# Reading side-chain swaps in a minibinder for a DUF488 protein

The binder covers a hydrophobic patch, rimmed by charged side chains, on the helices and a neighbouring strand of a DUF488 domain-containing protein from a Thermoprotei archaeon. It is 69 residues long and meets this surface with its second and third helices.

Target sequence: MYKIIYTLGYGGRTIEEFLSIIRSFSITIVIDVRRFPRSKIPYFNKVYLEKILMHKGIQYYWLGDFLGGYRGGYRKYMLSKEYELGIAILEKILQRTLYSGENAVIICLEKNPKGCHRRFIAETMENKGYPVIHIIEKSKVIKHRELMESAGGGI

Starting binder: NLDENTPEGKAEIKKQIDELEAEAKKTKNDLAVELVGELRKVAARAREKTDFRLIRKLRKLIEEEIRNQ

The two are predicted to dock like this:
Amino acid sequence: MYKIIYTLGYGGRTIEEFLSIIRSFSITIVIDVRRFPRSKIPYFNKVYLEKILMHKGIQYYWLGDFLGGYRGGYRKYMLSKEYELGIAILEKILQRTLYSGENAVIICLEKNPKGCHRRFIAETMENKGYPVIHIIEKSKVIKHRELMESAGGGI
Amino acid sequence: NLDENTPEGKAEIKKQIDELEAEAKKTKNDLAVELVGELRKVAARAREKTDFRLIRKLRKLIEEEIRNQ
């Protein structure tokens, strides 16, 4: 059985709100897919975010070198050796580092997953059998399948 | 220093991969061992400049994993 993969955008959130969401979904692994893991808000810069998460017992992996945006067309990039390797690395992290009751989250800036390249990563992972759930708020999630159905038919 | 797309460059890359595998096994880091396996596959098929760039990126990730775990 494949574990659920969460996604979360930190945009518009304080670090406290971000961490509260992380904890409420029992997340112990954060996968940062930003090509450039920087922010005007210091706590979301990779250097600081990684330390904050580690102090909370949450593992941090930066996969932006493989899965980051800004590729001149992400859907075309998805055909590349770099992307394919990034997905393989992601799967190995999920399979080797998650224990029962623990979850992983893929993070980037945009609160709305439709505005973020993470929607394509979610599509890839769902095609491989991993259910993907986009966290919008602490009490509001959207299954990736539902996000795609509304874009295709029920918009 | 060495041109990576030569027999000498590829031998150096293989040596670096073997050393990284030994370090991963010594620390008993199962994720790192599996990632070295992926690195070895990439290195075996490397033909282009972008392949060697990918080798360097994955090696850096594995080194960080070993160091942090």

All structures and binding effects here are computed, not measured. Each design applies swaps to the working design, the best binder so far.

## Design 1

Would glutamate in place of Ala22 be a step backward? No, the prediction is more like standing still. Neither side chain keeps contact with the target from this spot on helix 1, and the starting binder remains the working design.

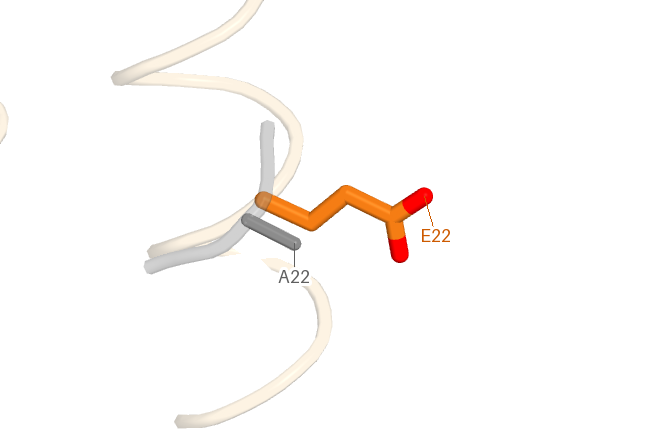
Glutamate (orange) in place of Ala22 (gray), with no target residue (blue in other close-ups) near enough to draw. Here and below, any dashes link polar atoms that lie close in one sampled model; the discussion ignores those that don't recur across predictions.

## Design 2

How does phenylalanine in place of Leu35 change binding? It boosts predicted binding and joins the working design. From helix 2, leucine rests against target Ile89 and Lys92. The larger ring also reaches Ile93, while binder Glu38, Leu39 and Val42 gain contacts with target Ala88, Leu85 and Lys81, respectively. This closer helix 2 packing may explain the gain in this setting.

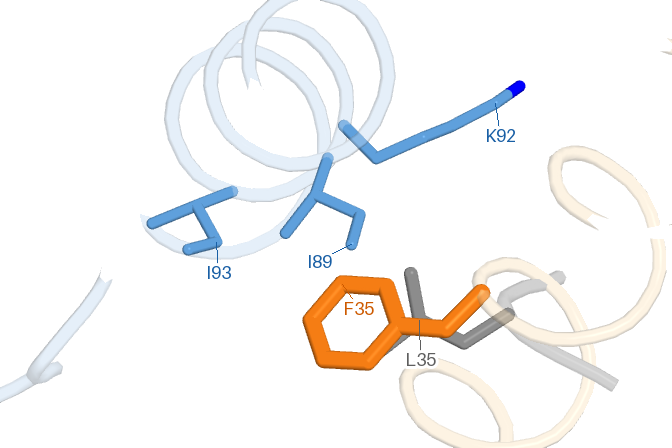
Phenylalanine in place of Leu35, beside target Ile89, Lys92 and Ile93.

## Design 3

Does lysine in place of Thr50 tighten or loosen the modelled complex? It loosens it. Threonine, on helix 3, grazes target Lys81 and Glu82, and lysine grazes only Glu82. The closer helix 2 packing disappears, perhaps because another positive charge sits poorly near Lys81.

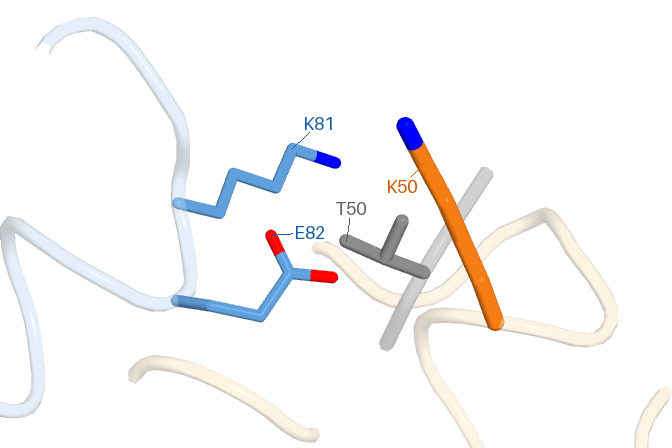
Lysine in place of Thr50, with target Lys81 and Glu82.

## Design 4

Is glutamine in place of Arg67 affinity-enhancing, affinity-reducing or affinity-neutral? Affinity-neutral, by prediction. Removing this helix 3 charge from near the like-charged target Lys46 brings no evident benefit, so arginine stays.

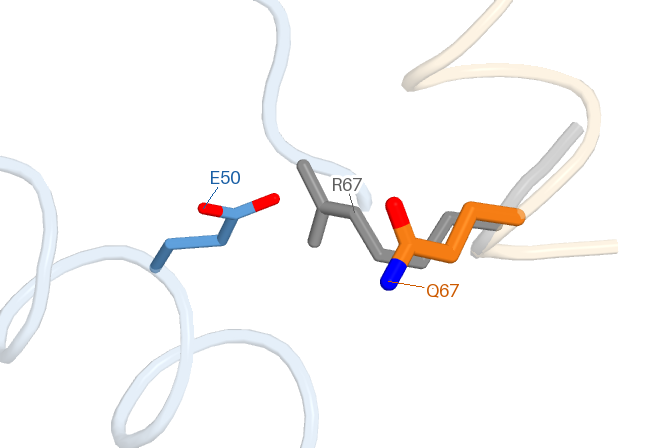
Glutamine in place of Arg67, with target Glu50.

## Design 5

How do asparagine in place of Arg45 and lysine in place of Glu48 rate? Harmful to predicted binding. Arg45 forms a salt bridge with target Glu84, and both original residues lean on and hydrogen-bond to target Lys81. Asparagine only brushes Lys81, and lysine has no lasting partner. Either loss could be responsible.

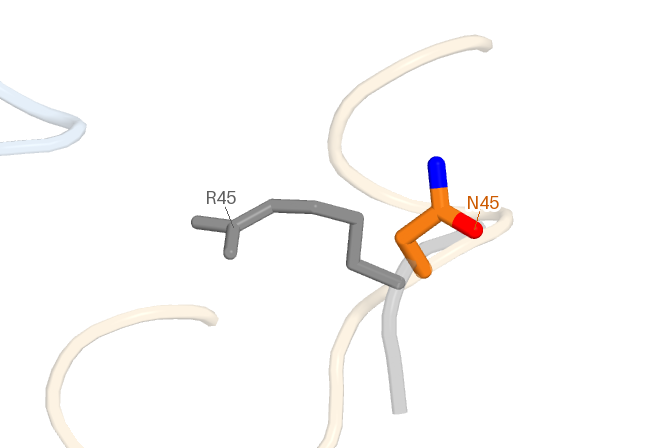
Asparagine in place of Arg45, with the old binder overlaid on the new pose and no target residue in range.

## Design 6

Would tyrosine in place of Leu31 be a step backward? Yes, predicted binding worsens sharply. This helix 2 leucine nestles among target Tyr61, Lys92, Ile93 and Arg96, whereas tyrosine keeps only Arg96. The long, rigid ring probably cannot fit the same hollow.

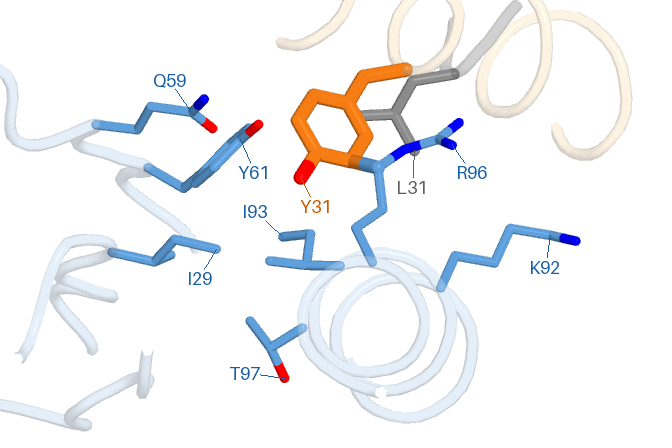
Tyrosine in place of Leu31, with target residues including Tyr61, Lys92, Ile93 and Arg96.

## Design 7

What do glutamate in place of Asp3 and valine in place of Ile62 do to binding? They erode it in the model. Neither loop position 3 nor helix 3 position 62 holds a target contact before or after. The closer helix 2 packing is lost, but direct contacts do not explain why.

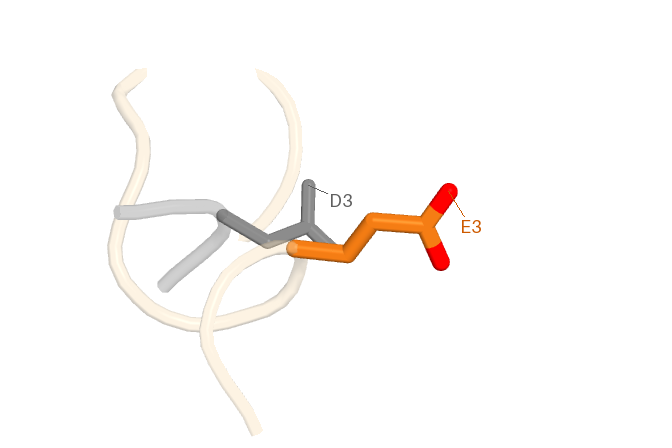
Glutamate in place of Asp3, with the old binder overlaid on the new pose and no target residue in range.

## Design 8

Do valine in place of Leu31 and tyrosine in place of Glu64 tighten or loosen the modelled complex? They loosen it. Valine, probably too short, retains only target Arg96 of leucine's partners. On helix 3, tyrosine trades a salt bridge with target Lys46 for packing and a hydrogen bond with target Glu50. The two effects cannot be separated.

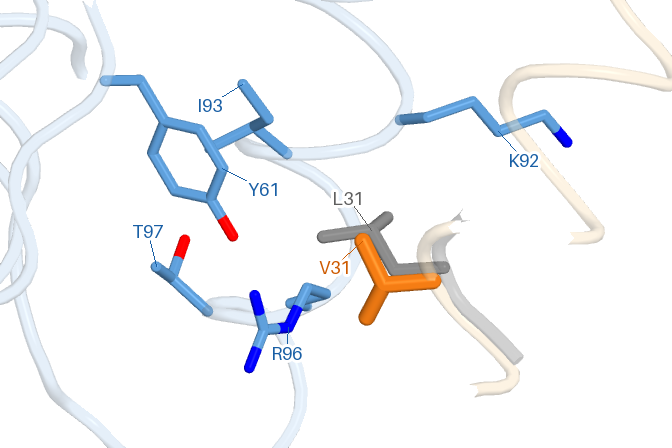
Valine in place of Leu31, with target Tyr61, Lys92, Ile93, Arg96 and Thr97.

## Design 9

Does histidine in place of Leu54 enhance affinity, reduce it or leave it alone? It greatly reduces predicted affinity. Both side chains lie against target Lys81 and Glu82 from helix 3, but the closer helix 2 packing is lost. A flat, polar ring may suit the carbon stems of those target residues less well than leucine does.

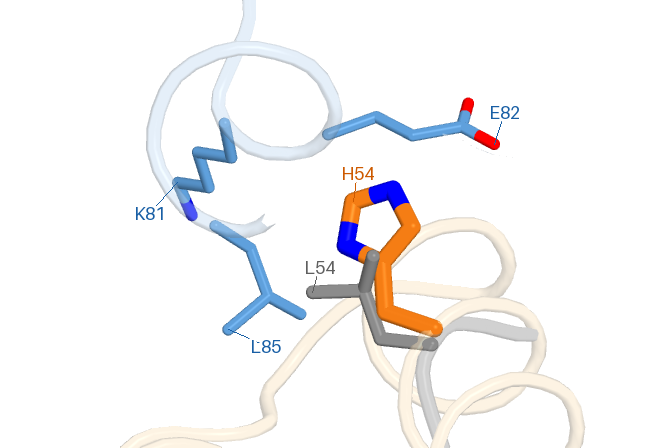
Histidine in place of Leu54, with target Lys81, Glu82 and Leu85.

## Design 10

How does glutamate in place of Asn68 rate? Harmful, according to the computation. Near the end of helix 3, asparagine hydrogen-bonds to target Glu50. Glutamate instead sets one negative charge beside another, which probably repels.

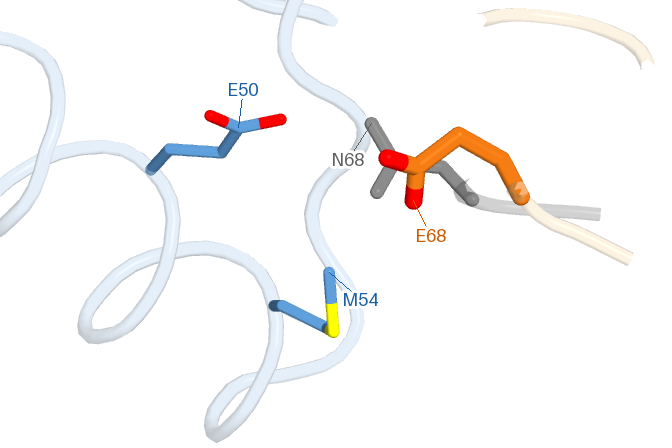
Glutamate in place of Asn68, with target Glu50 and Met54.

## Design 11

Would asparagine in place of Glu48 set the binder back? Yes, modelled binding worsens. Early in helix 3, glutamate touches target Lys81 and hydrogen-bonds to its backbone. Asparagine, shorter and uncharged, does neither, suggesting that Glu48 matters in its own right.

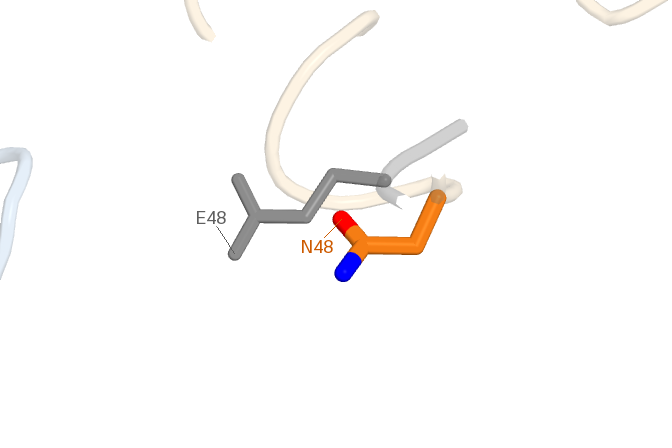
Asparagine in place of Glu48, with the old binder overlaid on the new pose and no target residue in range.

## Design 12

How do glutamines in place of Glu48 and Leu61 change binding? They erode predicted binding. Gln48 loses target Lys81 despite matching glutamate's length. Further along helix 3, Gln61 exchanges leucine's hydrophobic contacts with target Leu63 and Ile89 for a hydrogen bond to the Trp62 backbone. Both swaps may contribute.

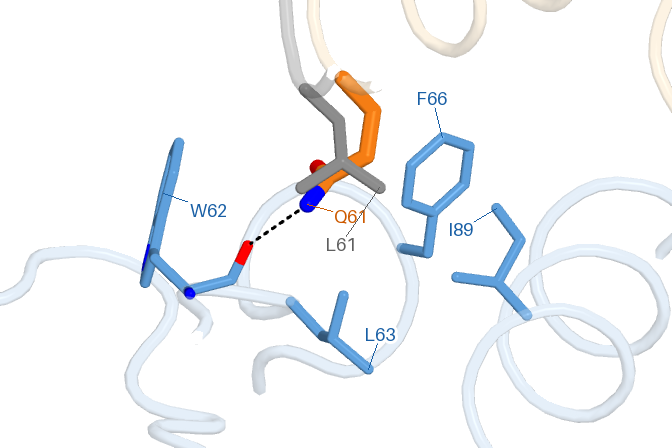
Glutamine in place of Leu61, with target Trp62, Leu63, Phe66 and Ile89.

## Design 13

Do alanine in place of Asp51 and lysine in place of Arg53 tighten or loosen the modelled complex? They tighten it, and both helix 3 swaps enter the working design. Alanine gives up a salt bridge with target Lys81, while lysine keeps the bridge to target Glu82 and adds packing against it. Binder Thr50 and Leu58 also settle against target Lys81 and Phe66, respectively. Better packing may outweigh the lost bridge, though neither swap can be credited alone.

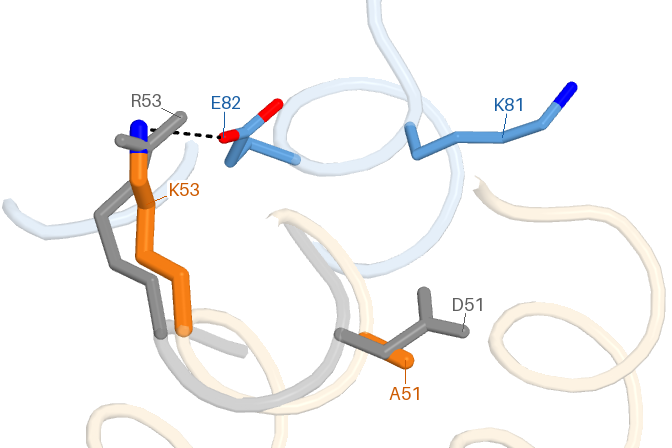
Alanine in place of Asp51 and lysine in place of Arg53, with target Lys81 and Glu82.

## Design 14

Are lysine in place of Phe35 and asparagine in place of Glu65 affinity-enhancing, affinity-reducing or affinity-neutral? Strongly affinity-reducing, by prediction. Lysine keeps target Ile89 and bonds to Asp65 and the Trp62 backbone, but leaves Lys92 and Ile93. Asparagine loses only a glancing contact with target Tyr61. Charge in the hydrophobic patch is a plausible cause, although the lysine is not tested alone.

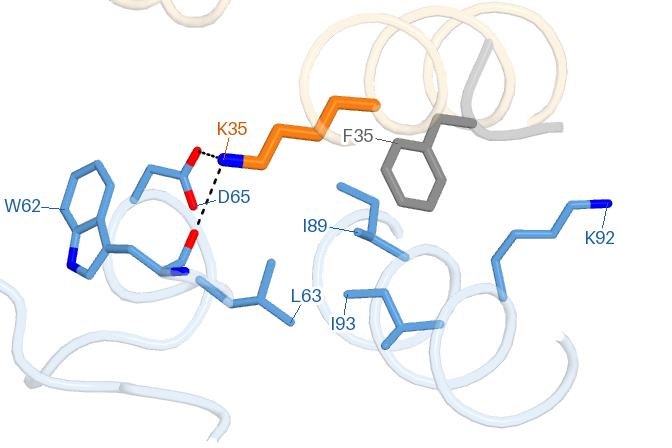
Lysine in place of Phe35, with target residues including Trp62, Asp65, Ile89 and Ile93.

## Design 15

How do lysine in place of Asp3 and glutamate in place of Ala22 rate? Neutral for predicted binding. Both positions, in the loop and helix 1, stay out of the interface, and neither swap is kept.

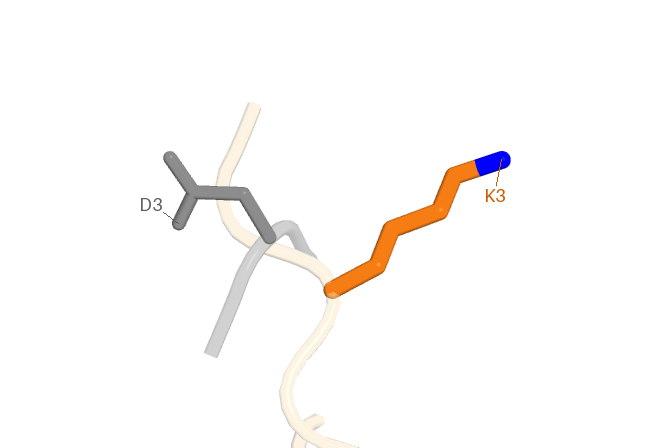
Lysine in place of Asp3, with no target residue near enough to draw.

## Design 16

Would leucines in place of Glu23 and Phe35 be a step backward? No, predicted binding is about level, and the working design stands. Position 23, on helix 1, has no steady partner either way. Leu35 keeps target Ile89 and Lys92 but loses Ile93. The ring's earlier advantage may depend on the surrounding sequence, or Leu23 may offset its loss.

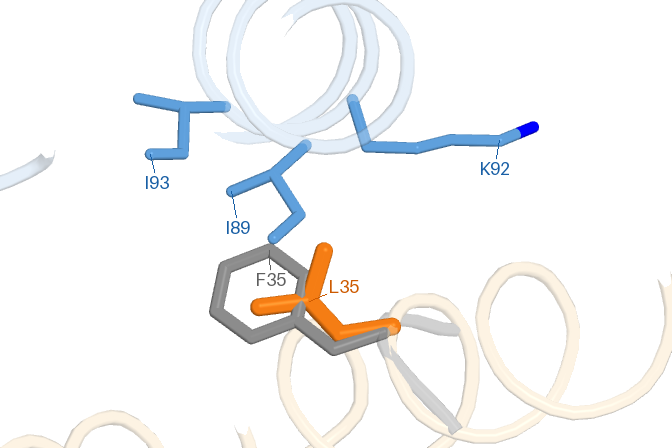
Leucine in place of Phe35, with target Ile89, Lys92 and Ile93.

## Design 17

What do isoleucine in place of Glu38 and tyrosine in place of Val42 do to binding? They erode it in the model. On helix 2, isoleucine gains target Ile89 but forfeits the salt bridge with Lys92. Tyrosine keeps target Glu84 and Leu85 while trading Lys81 for Ala88, and binder Arg45 loses its bridge to Glu84. The added hydrophobic bulk may not repay these lost charge pairs.

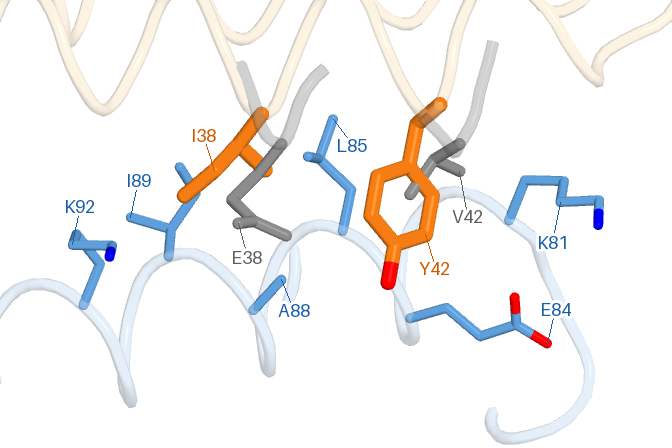
Isoleucine in place of Glu38 and tyrosine in place of Val42, with target Lys81, Glu84, Leu85, Ala88, Ile89 and Lys92.

## What this target wants from a binder

The best overall is design 13, predicted to bind far better than the start. It carries phenylalanine in place of Leu35, alanine in place of Asp51 and lysine in place of Arg53.

Final binder: NLDENTPEGKAEIKKQIDELEAEAKKTKNDLAVEFVGELRKVAARAREKTAFKLIRKLRKLIEEEIRNQ

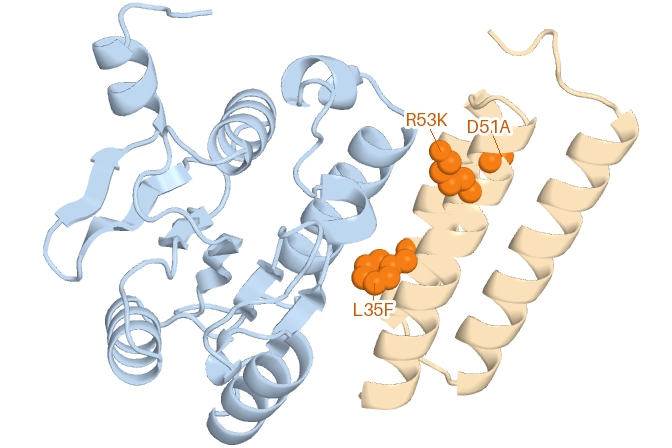
The final complex, with the target pale blue, the binder pale orange and side chains changed from the start as orange spheres.

The predictions favor a closely fitted hydrophobic centre. Binder Leu31 sits by target Tyr61, Leu54 by target Lys81, Glu82 and Leu85, and Leu61 by target Leu63 and Ile89. At binder position 35 they favor phenylalanine against target Ile89 and Ile93, although leucine does as well in one combination.

At the rim, they favor complementary polar partners: binder Glu38, Arg45, Lys53, Glu64 and Asn68 opposite target Lys92, Glu84, Glu82, Lys46 and Glu50, respectively. Of these, only Asn68 is tested alone. They also favor keeping binder Glu48 and Thr50, and taking Ala51 together with Lys53.

The designs predicted to suffer most put tyrosine at binder position 31, histidine at 54, or lysine at 35 alongside asparagine at 65. An acid facing target Glu50 is also disfavored, and new hydrogen bonds appear to be a poor trade for central hydrophobic packing.